Substitutions in a minibinder against a Stage 0 sporulation protein A homolog

The starting design was a 70-residue minibinder, modelled with a helix and a strand lying against the Stage 0 sporulation protein A homolog of [Bacteroides] pectinophilus. All structures and binding effects described here were computed, and none was measured.

Target sequence: MDNNINIAICDDDENIMKRIVPVIESVYKEKYAEKGVGISFFYYRDGDKLVDNYIRDNIDVVFMDIELDNNVSGFEVAKRLGTIITDPGIVYMTNYDQYVYESFVCRPLGFIRKKSIEKDIWFAISSVQEYIMKKRRVVVFSDNSKKLAIQIDRVRIIEVYNHEMRLETDDNVISIRDQLSHHIKELQDCGFVTIYRGMMINLRYVADIRPYKVKLVNGRSIDISKDRYKSVQNEWMYYKMM

Starting binder: MTPSDRAEERARELFAELRRRVPSRLLTQALGIAVDENDLSIKGFVSVTGKPMRPVRSADEAVAVLRELL

Here is the predicted structure of the unmutated complex.
């Protein structure tokens, strides 16, 4: 089943599973029944076990208690996850309202009060589903007589060079014989923006935009054409508000 | 359905299978799963930093190559 979602629940109280699992399943069944979504749940009593097993268990999203045993903060655990995967999907859970504005700094998928799981979960699940679809988005390119499927969320830059499209990831460049013009709308829907003719960048990897330059999270700077600067800046601001 | 449409659907299905069988981190190794428009055969490859490109003819081969990274 290619629509299966692996959800981690990280909480020092195992009883959370009895409370939250049926609610998540019920909301998914109600909102996304026609999509055939399957869900596998993974329980971790502490952040160390979550971090150590995140890759092995192929976790898609974490429901994270903010106050874990031994005075460990769920925010600190999320930071550690950020060192092993870009943009981990986190929904925070708490008994206390005072953590809400701290969570905005971390840009979570949602925030659930443990006293009202049924009330808060409905919108959190919508954000979870959108995040999963975005992370799993595949773009298919033509490379001569072949169709090449790429997980596009990991592509930072797409550039036309010597009549080929170059798809740059964190550690590789893929060159294919396709035309960027055929994919512009699809790539824009995936969070890409045109910097100048023949180059698009993924806004996910933008750290800052200053007059006529984009700075990427890896420290690289790219010039923006003068006539596109304002629209690129606006697209990035809109992207951040989502 | 055109041959191009069938090849695209097949490529998406193969990628979905890989997503179920390997950690998402390994898929970010810029995996290229390709399907030929004419016979729907898999003519893909796995591109891994610092290693020669490895051609793959099946999902099983792609999984095996990706798991060598673990």

The binder's first strand paired with a target strand, with backbone hydrogen bonds running from I33, V35 and the loop residue E37 to target A149, K147 and S145, respectively. Its first helix set E8, R12 and F15 over a nonpolar patch formed by target V138, V140 and A149, then continued toward target R136 and the N-terminus. The second helix reached target N58 and R154, and binder T49 hydrogen-bonded to target D171 and N172.

1. The first variant carried F15->Y in the first helix, where phenylalanine had rested against target V138, A149, I150 and Q151. With tyrosine in place, the binder was predicted to bind worse than the starting design, which remained the reference. Y15 kept target V138 and Q151 but lost A149 and I150. The added hydroxyl probably suited this largely nonpolar site poorly.

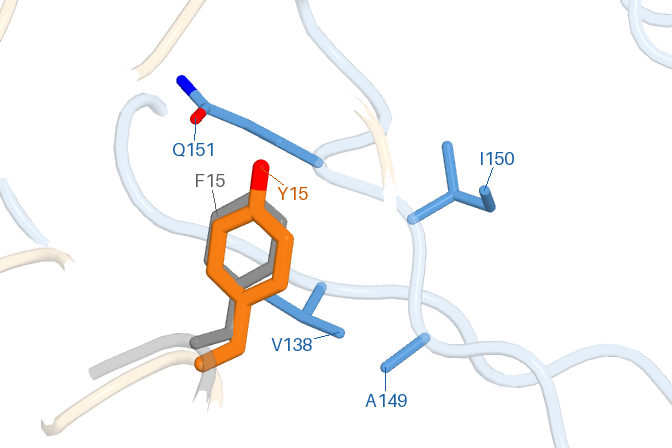
F15->Y beside target V138, A149, I150 and Q151, with the old side chain in gray, the new one in orange and target residues in blue. Dashes in these pictures mark polar contacts in a single prediction; the text goes by what most predictions agree on, which may be fewer bonds.

2. I33->M, V35->N and S47->G were made together. I33 and V35 had paired with target A149 and K147, while S47, in a loop, had grazed target N172. The computed verdict was strongly destabilizing for binding, and the reference stood. No reliable bound arrangement emerged. Losing two beta-branched residues, which favor strands, may have undermined the pairing, although this variant did not separate the three effects.

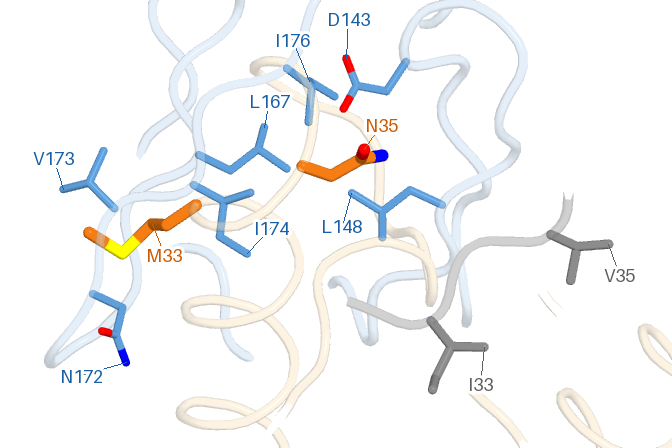
I33->M and V35->N, overlaid on the reference pose, with target residues including L148, I174 and I176.

3. E37->W replaced a glutamate that had bonded to target S145 through its backbone and formed a salt bridge with target K147. Predicted affinity appeared far lower than that of the reference, and the substitution was dropped. The binder could not be placed with confidence. Tryptophan removed the charge facing the lysine and may have been too bulky for this loop.

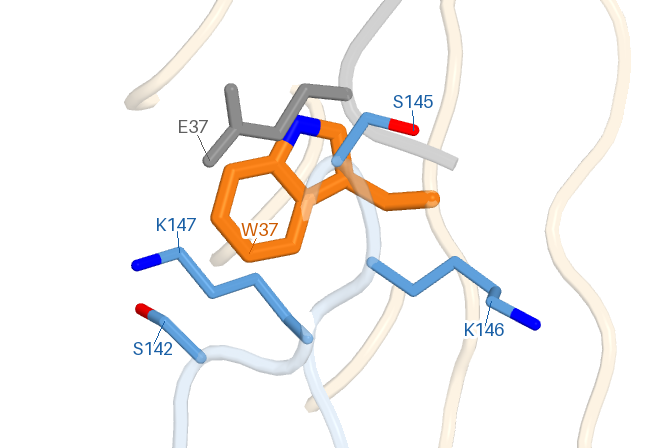
E37->W, overlaid on the reference pose, near target S142, S145, K146 and K147.

4. S47->G was tested alone, removing the loop side chain at the position that had brushed target N172. After this substitution, predicted affinity was higher, and the variant became the reference. The G47 backbone hydrogen-bonded to target N172, binder V46 settled against target I150 and I174, and binder A30 bonded to target Q151, while some contact with the target's N-terminus was lost. Glycine's flexibility plausibly let the loop fit more closely in this pose. The result also pointed to the strand substitutions as the trouble in variant 2.

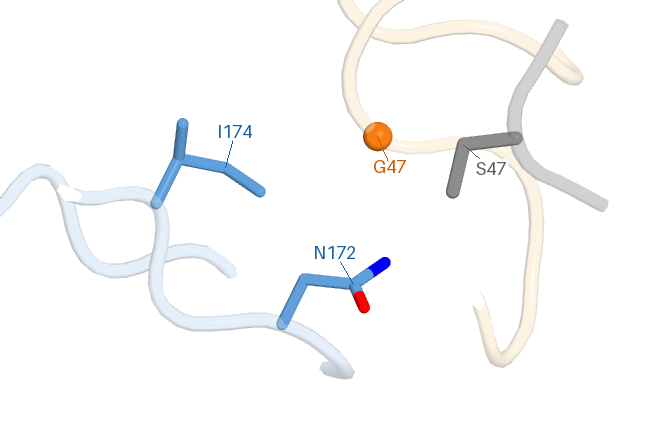
S47->G with target N172 and I174, the earlier binder overlaid on the new pose.

5. R19->Q was combined with G32->R. In the first helix, R19 had formed a salt bridge with target D2 but also lay against the positively charged target R136; G32, in the first strand, had scarcely reached target A149 and I150. With both in place, the binder was predicted to bind better, and both were carried forward. The pose shifted: Q19 hydrogen-bonded to target Q151 and the R136 backbone, R32 lay on target I174, and binder E8 and A11 met target K147. Relief of charge repulsion and the added packing were both plausible causes, and neither was isolated.

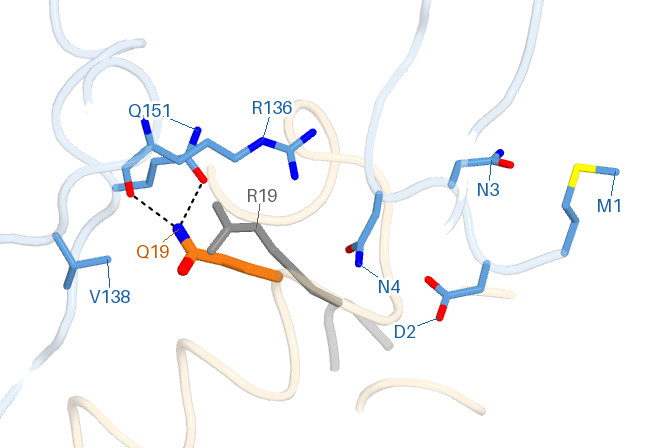
R19->Q among target residues including D2, R136, V138 and Q151.

6. R25->E reversed the charge of a second-helix residue that had leaned on target N58. The change was computed to be strongly destabilizing for binding and was not kept. E25 found no lasting partner, and the binder shifted, gaining a backbone bond from I33 to target A149 but losing the bonds from Q19 and S24 to target Q151 and the contact of A11 with target K147. The cost may have come from that rearrangement more than from the glutamate's own interactions.

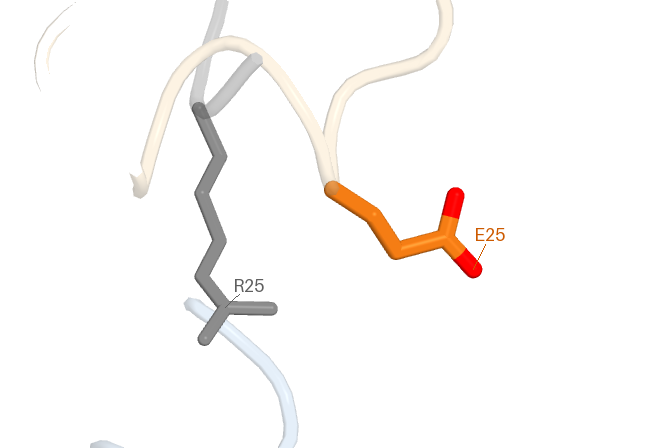
R25->E, the earlier binder overlaid on the new pose, with no target residue near enough to be drawn.

7. E8->P and V35->R altered a helix residue that had touched target V140 and K147 and a strand residue paired with target K147. Modelled affinity seemed far below that of the reference, which was retained. There was no dependable pose to inspect. Proline tends to break helices, and a long, charged arginine may fit badly in place of a compact strand valine, so either could have been responsible.

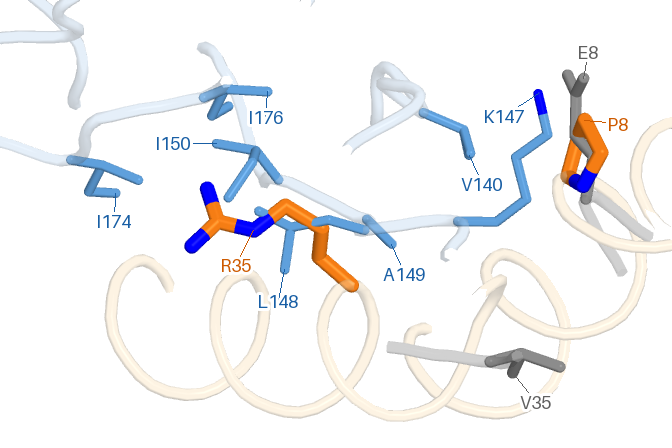
V35->R and E8->P, overlaid on the reference pose, with target residues including V140, K147, L148 and A149.

8. I33->V shortened a strand residue that, in the reference, only skimmed target K147, L148 and A149. After the substitution, predicted affinity was far lower, so isoleucine stayed. V33 made a backbone hydrogen bond with target A149, while binder A11 lost target K147. These contacts did not explain so large a drop; the extra carbon of isoleucine may have supported the binder's own packing.

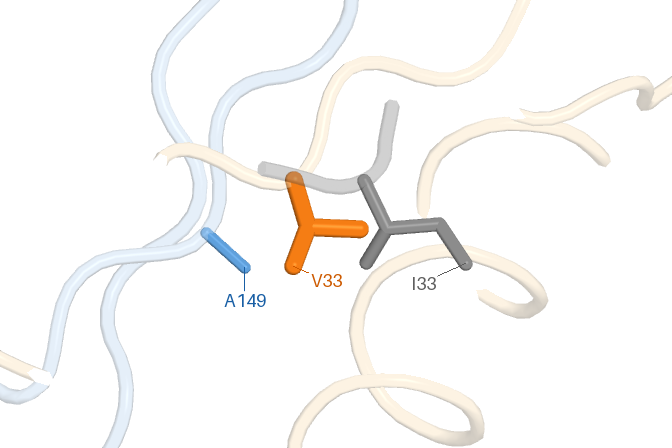
I33->V next to target A149.

9. This variant combined R20->E, I33->F and K43->Q. R20, in the first helix, had rested on target N4, I33 had lightly met the target strand, and K43, in the second strand, had lain against target K146. With these three, the binder was expected to bind far worse, and none was kept. E20 formed a salt bridge with target R136 and Q43 a hydrogen bond with target K146, but F33 gained nothing, and binder E8 and A11 lost target K147. Given variant 8, the change at position 33 was a reasonable but unproven suspect.

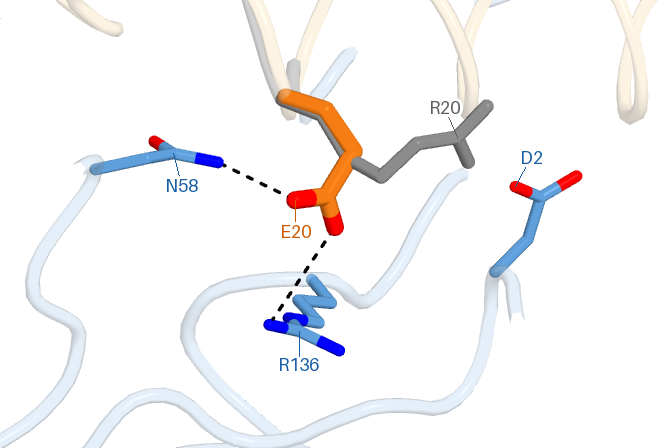
R20->E with target D2, N58 and R136, the earlier binder overlaid on the new pose.

10. R20->M was paired with I33->V, changing the arginine on target N4 and the isoleucine beside target A149. The pair was predicted to destabilize binding greatly, leaving the reference unchanged. M20 made only glancing contact with target D2, N4 and G36, and V33 again bonded to the backbone of target A149. Since valine alone had caused a large drop, the simplest reading was that methionine failed to rescue it.

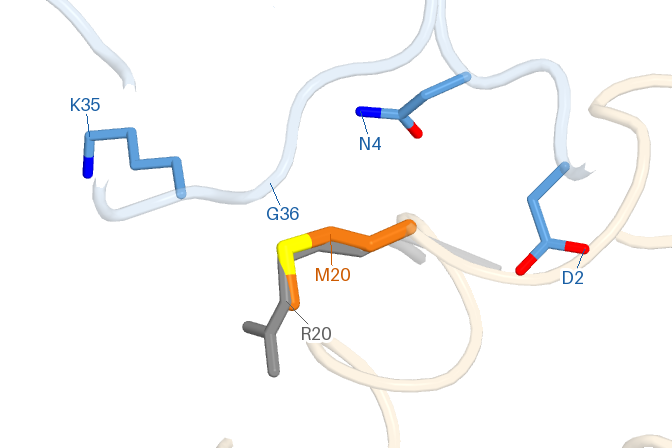
R20->M near target D2, N4, K35 and G36.

11. R20->W, R21->N and Q29->K came together. R20 had contacted target N4, R21 had grazed target M1 and D2, and Q29, in the second helix, had rested on target D171. Computed affinity appeared much lower than the reference's, and the variant was set aside. It had no trustworthy pose, so contacts offered no explanation. Removing two helix-favoring arginines near the acidic target D2 was one possible cause.

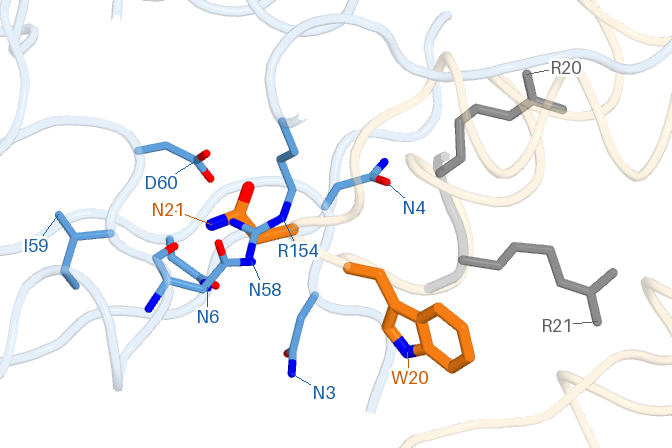
R20->W and R21->N, overlaid on the reference pose, with target residues including N3, N4, N58 and D60.

12. R25->E was tried with K43->S and the reversion G47->S. R25 had touched target N58 and K43 target K146, while G47 no longer had a steady partner. After these substitutions, predicted affinity was higher, and this became the reference. E25 lightly approached target I55 and R154, S43 hydrogen-bonded to target K146, and S47 made no lasting contact. Binder D36 gained a salt bridge with target K146 and a hydrogen bond to S145, and binder Q19 bonded to target N58, although binder E8 and E37 no longer lay against target K147. Removing a lysine beside target K146 may have made room for D36, but no variant tested that alone. The contrast with variant 6 suggested that the effect of E25 depended on the surrounding sequence.

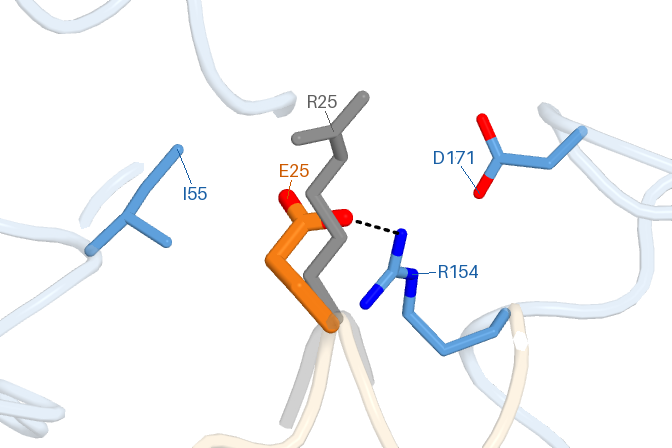
R25->E with target I55, R154 and D171, the earlier binder overlaid on the new pose.

13. E8->L, A11->L and S43->F placed large nonpolar side chains at positions that had contacted target V140, K147 and K146, respectively. With them, the binder was predicted to bind far worse, and the reference held. Its placement on the target was uncertain. Phenylalanine could not supply serine's side-chain hydrogen bond, and the leucines may have crowded the helix face.

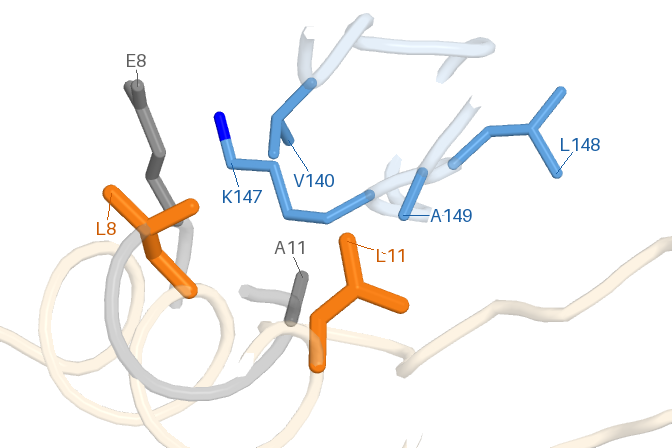
A11->L and E8->L with target V140, K147, L148 and A149.

14. E8->H and A11->I changed the same helix positions, which had rested on target V140 and K147. The computed verdict was roughly neutral for binding, and the pair was not adopted. H8 kept target V140, while I11 spread across target V140, K147, L148 and A149. This face evidently had room for some bulk, but the wider contact brought no net advantage.

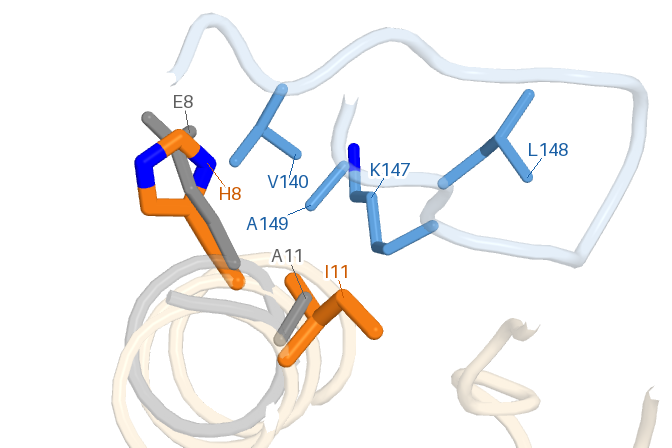
A11->I and E8->H with target V140, K147, L148 and A149.

15. S24->P altered the start of the second helix, where serine had only brushed target N58, Q151 and R154. Predicted affinity seemed about the same as that of the reference, so serine stayed. P24 made the same faint contacts. Proline is often tolerated in the first turn of a helix, where its missing backbone NH matters little, and that probably applied here.

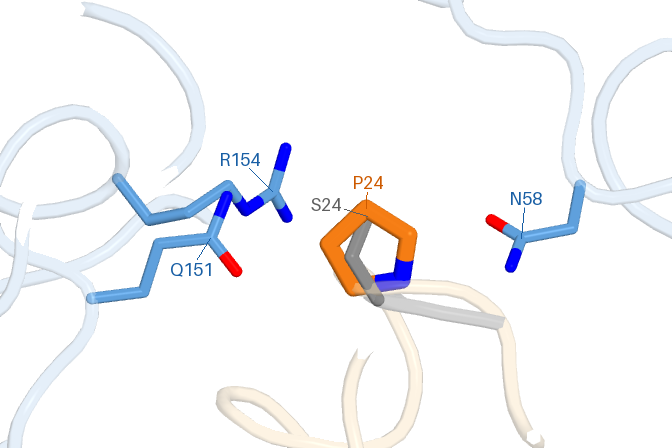
S24->P beside target N58, Q151 and R154.

16. A7->Q, Q19->V and N38->Q were combined. A7 had sat against target K147, Q19 had hydrogen-bonded to target N58, R136 and Q151, and the loop residue N38 had skimmed target S145. After these changes, predicted affinity was far lower, and none was retained. No convincing pose was found. Valine could not reproduce glutamine's side-chain hydrogen bonds, a likely cost, though crowding at position 7 could also have contributed.

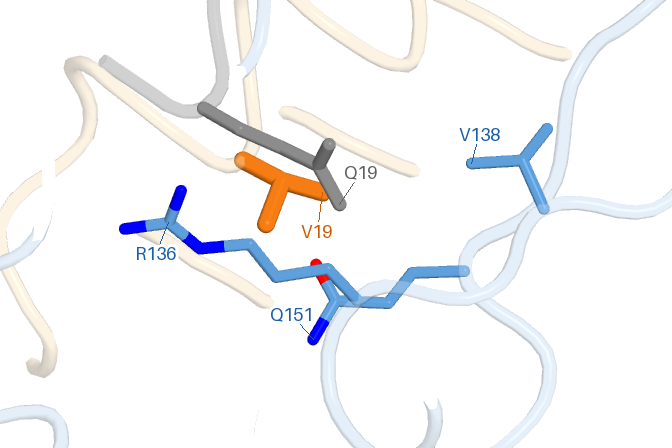
Q19->V, overlaid on the reference pose, with target R136, V138 and Q151.

The best design overall was variant 12, which differed from the start by R19->Q, R25->E, G32->R and K43->S. It was predicted to bind far better than the starting design, with a confidently modelled interface.

Final binder: MTPSDRAEERARELFAELQRRVPSELLTQALRIAVDENDLSISGFVSVTGKPMRPVRSADEAVAVLRELL

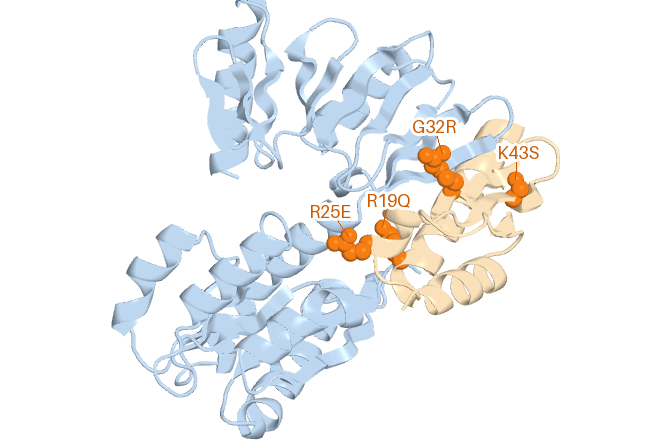
The whole final complex, with the target in pale blue, the binder in pale orange and side chains that differ from the start as orange spheres.

Against this target, the predictions favored a binder whose backbone paired with target K147 and S145 through V35 and E37, with isoleucine at position 33 despite its slight contact. On the first helix, they favored phenylalanine over tyrosine at 15, against target V138 and A149, and a neutral hydrogen-bonding glutamine at 19, near target R136 and Q151. The preferred design also had arginine at 20 by the target's N-terminus, a long side chain at 32 reaching target I174, and a small polar residue at 43 joining the acidic D36 at target K146. The evidence for positions 19, 20, 32, 35 and 43 came only from combined substitutions.

Binder positions 8, 11 and 24 tolerated some change without predicted gain, while the choices at 25 and 47 appeared to depend on context. The predictions argued against replacing I33 or putting tryptophan at 37 and, less directly, against polar residues at 35, proline within the first helix, and nonpolar residues in place of the hydrogen-bonding side chains at 19 and 43.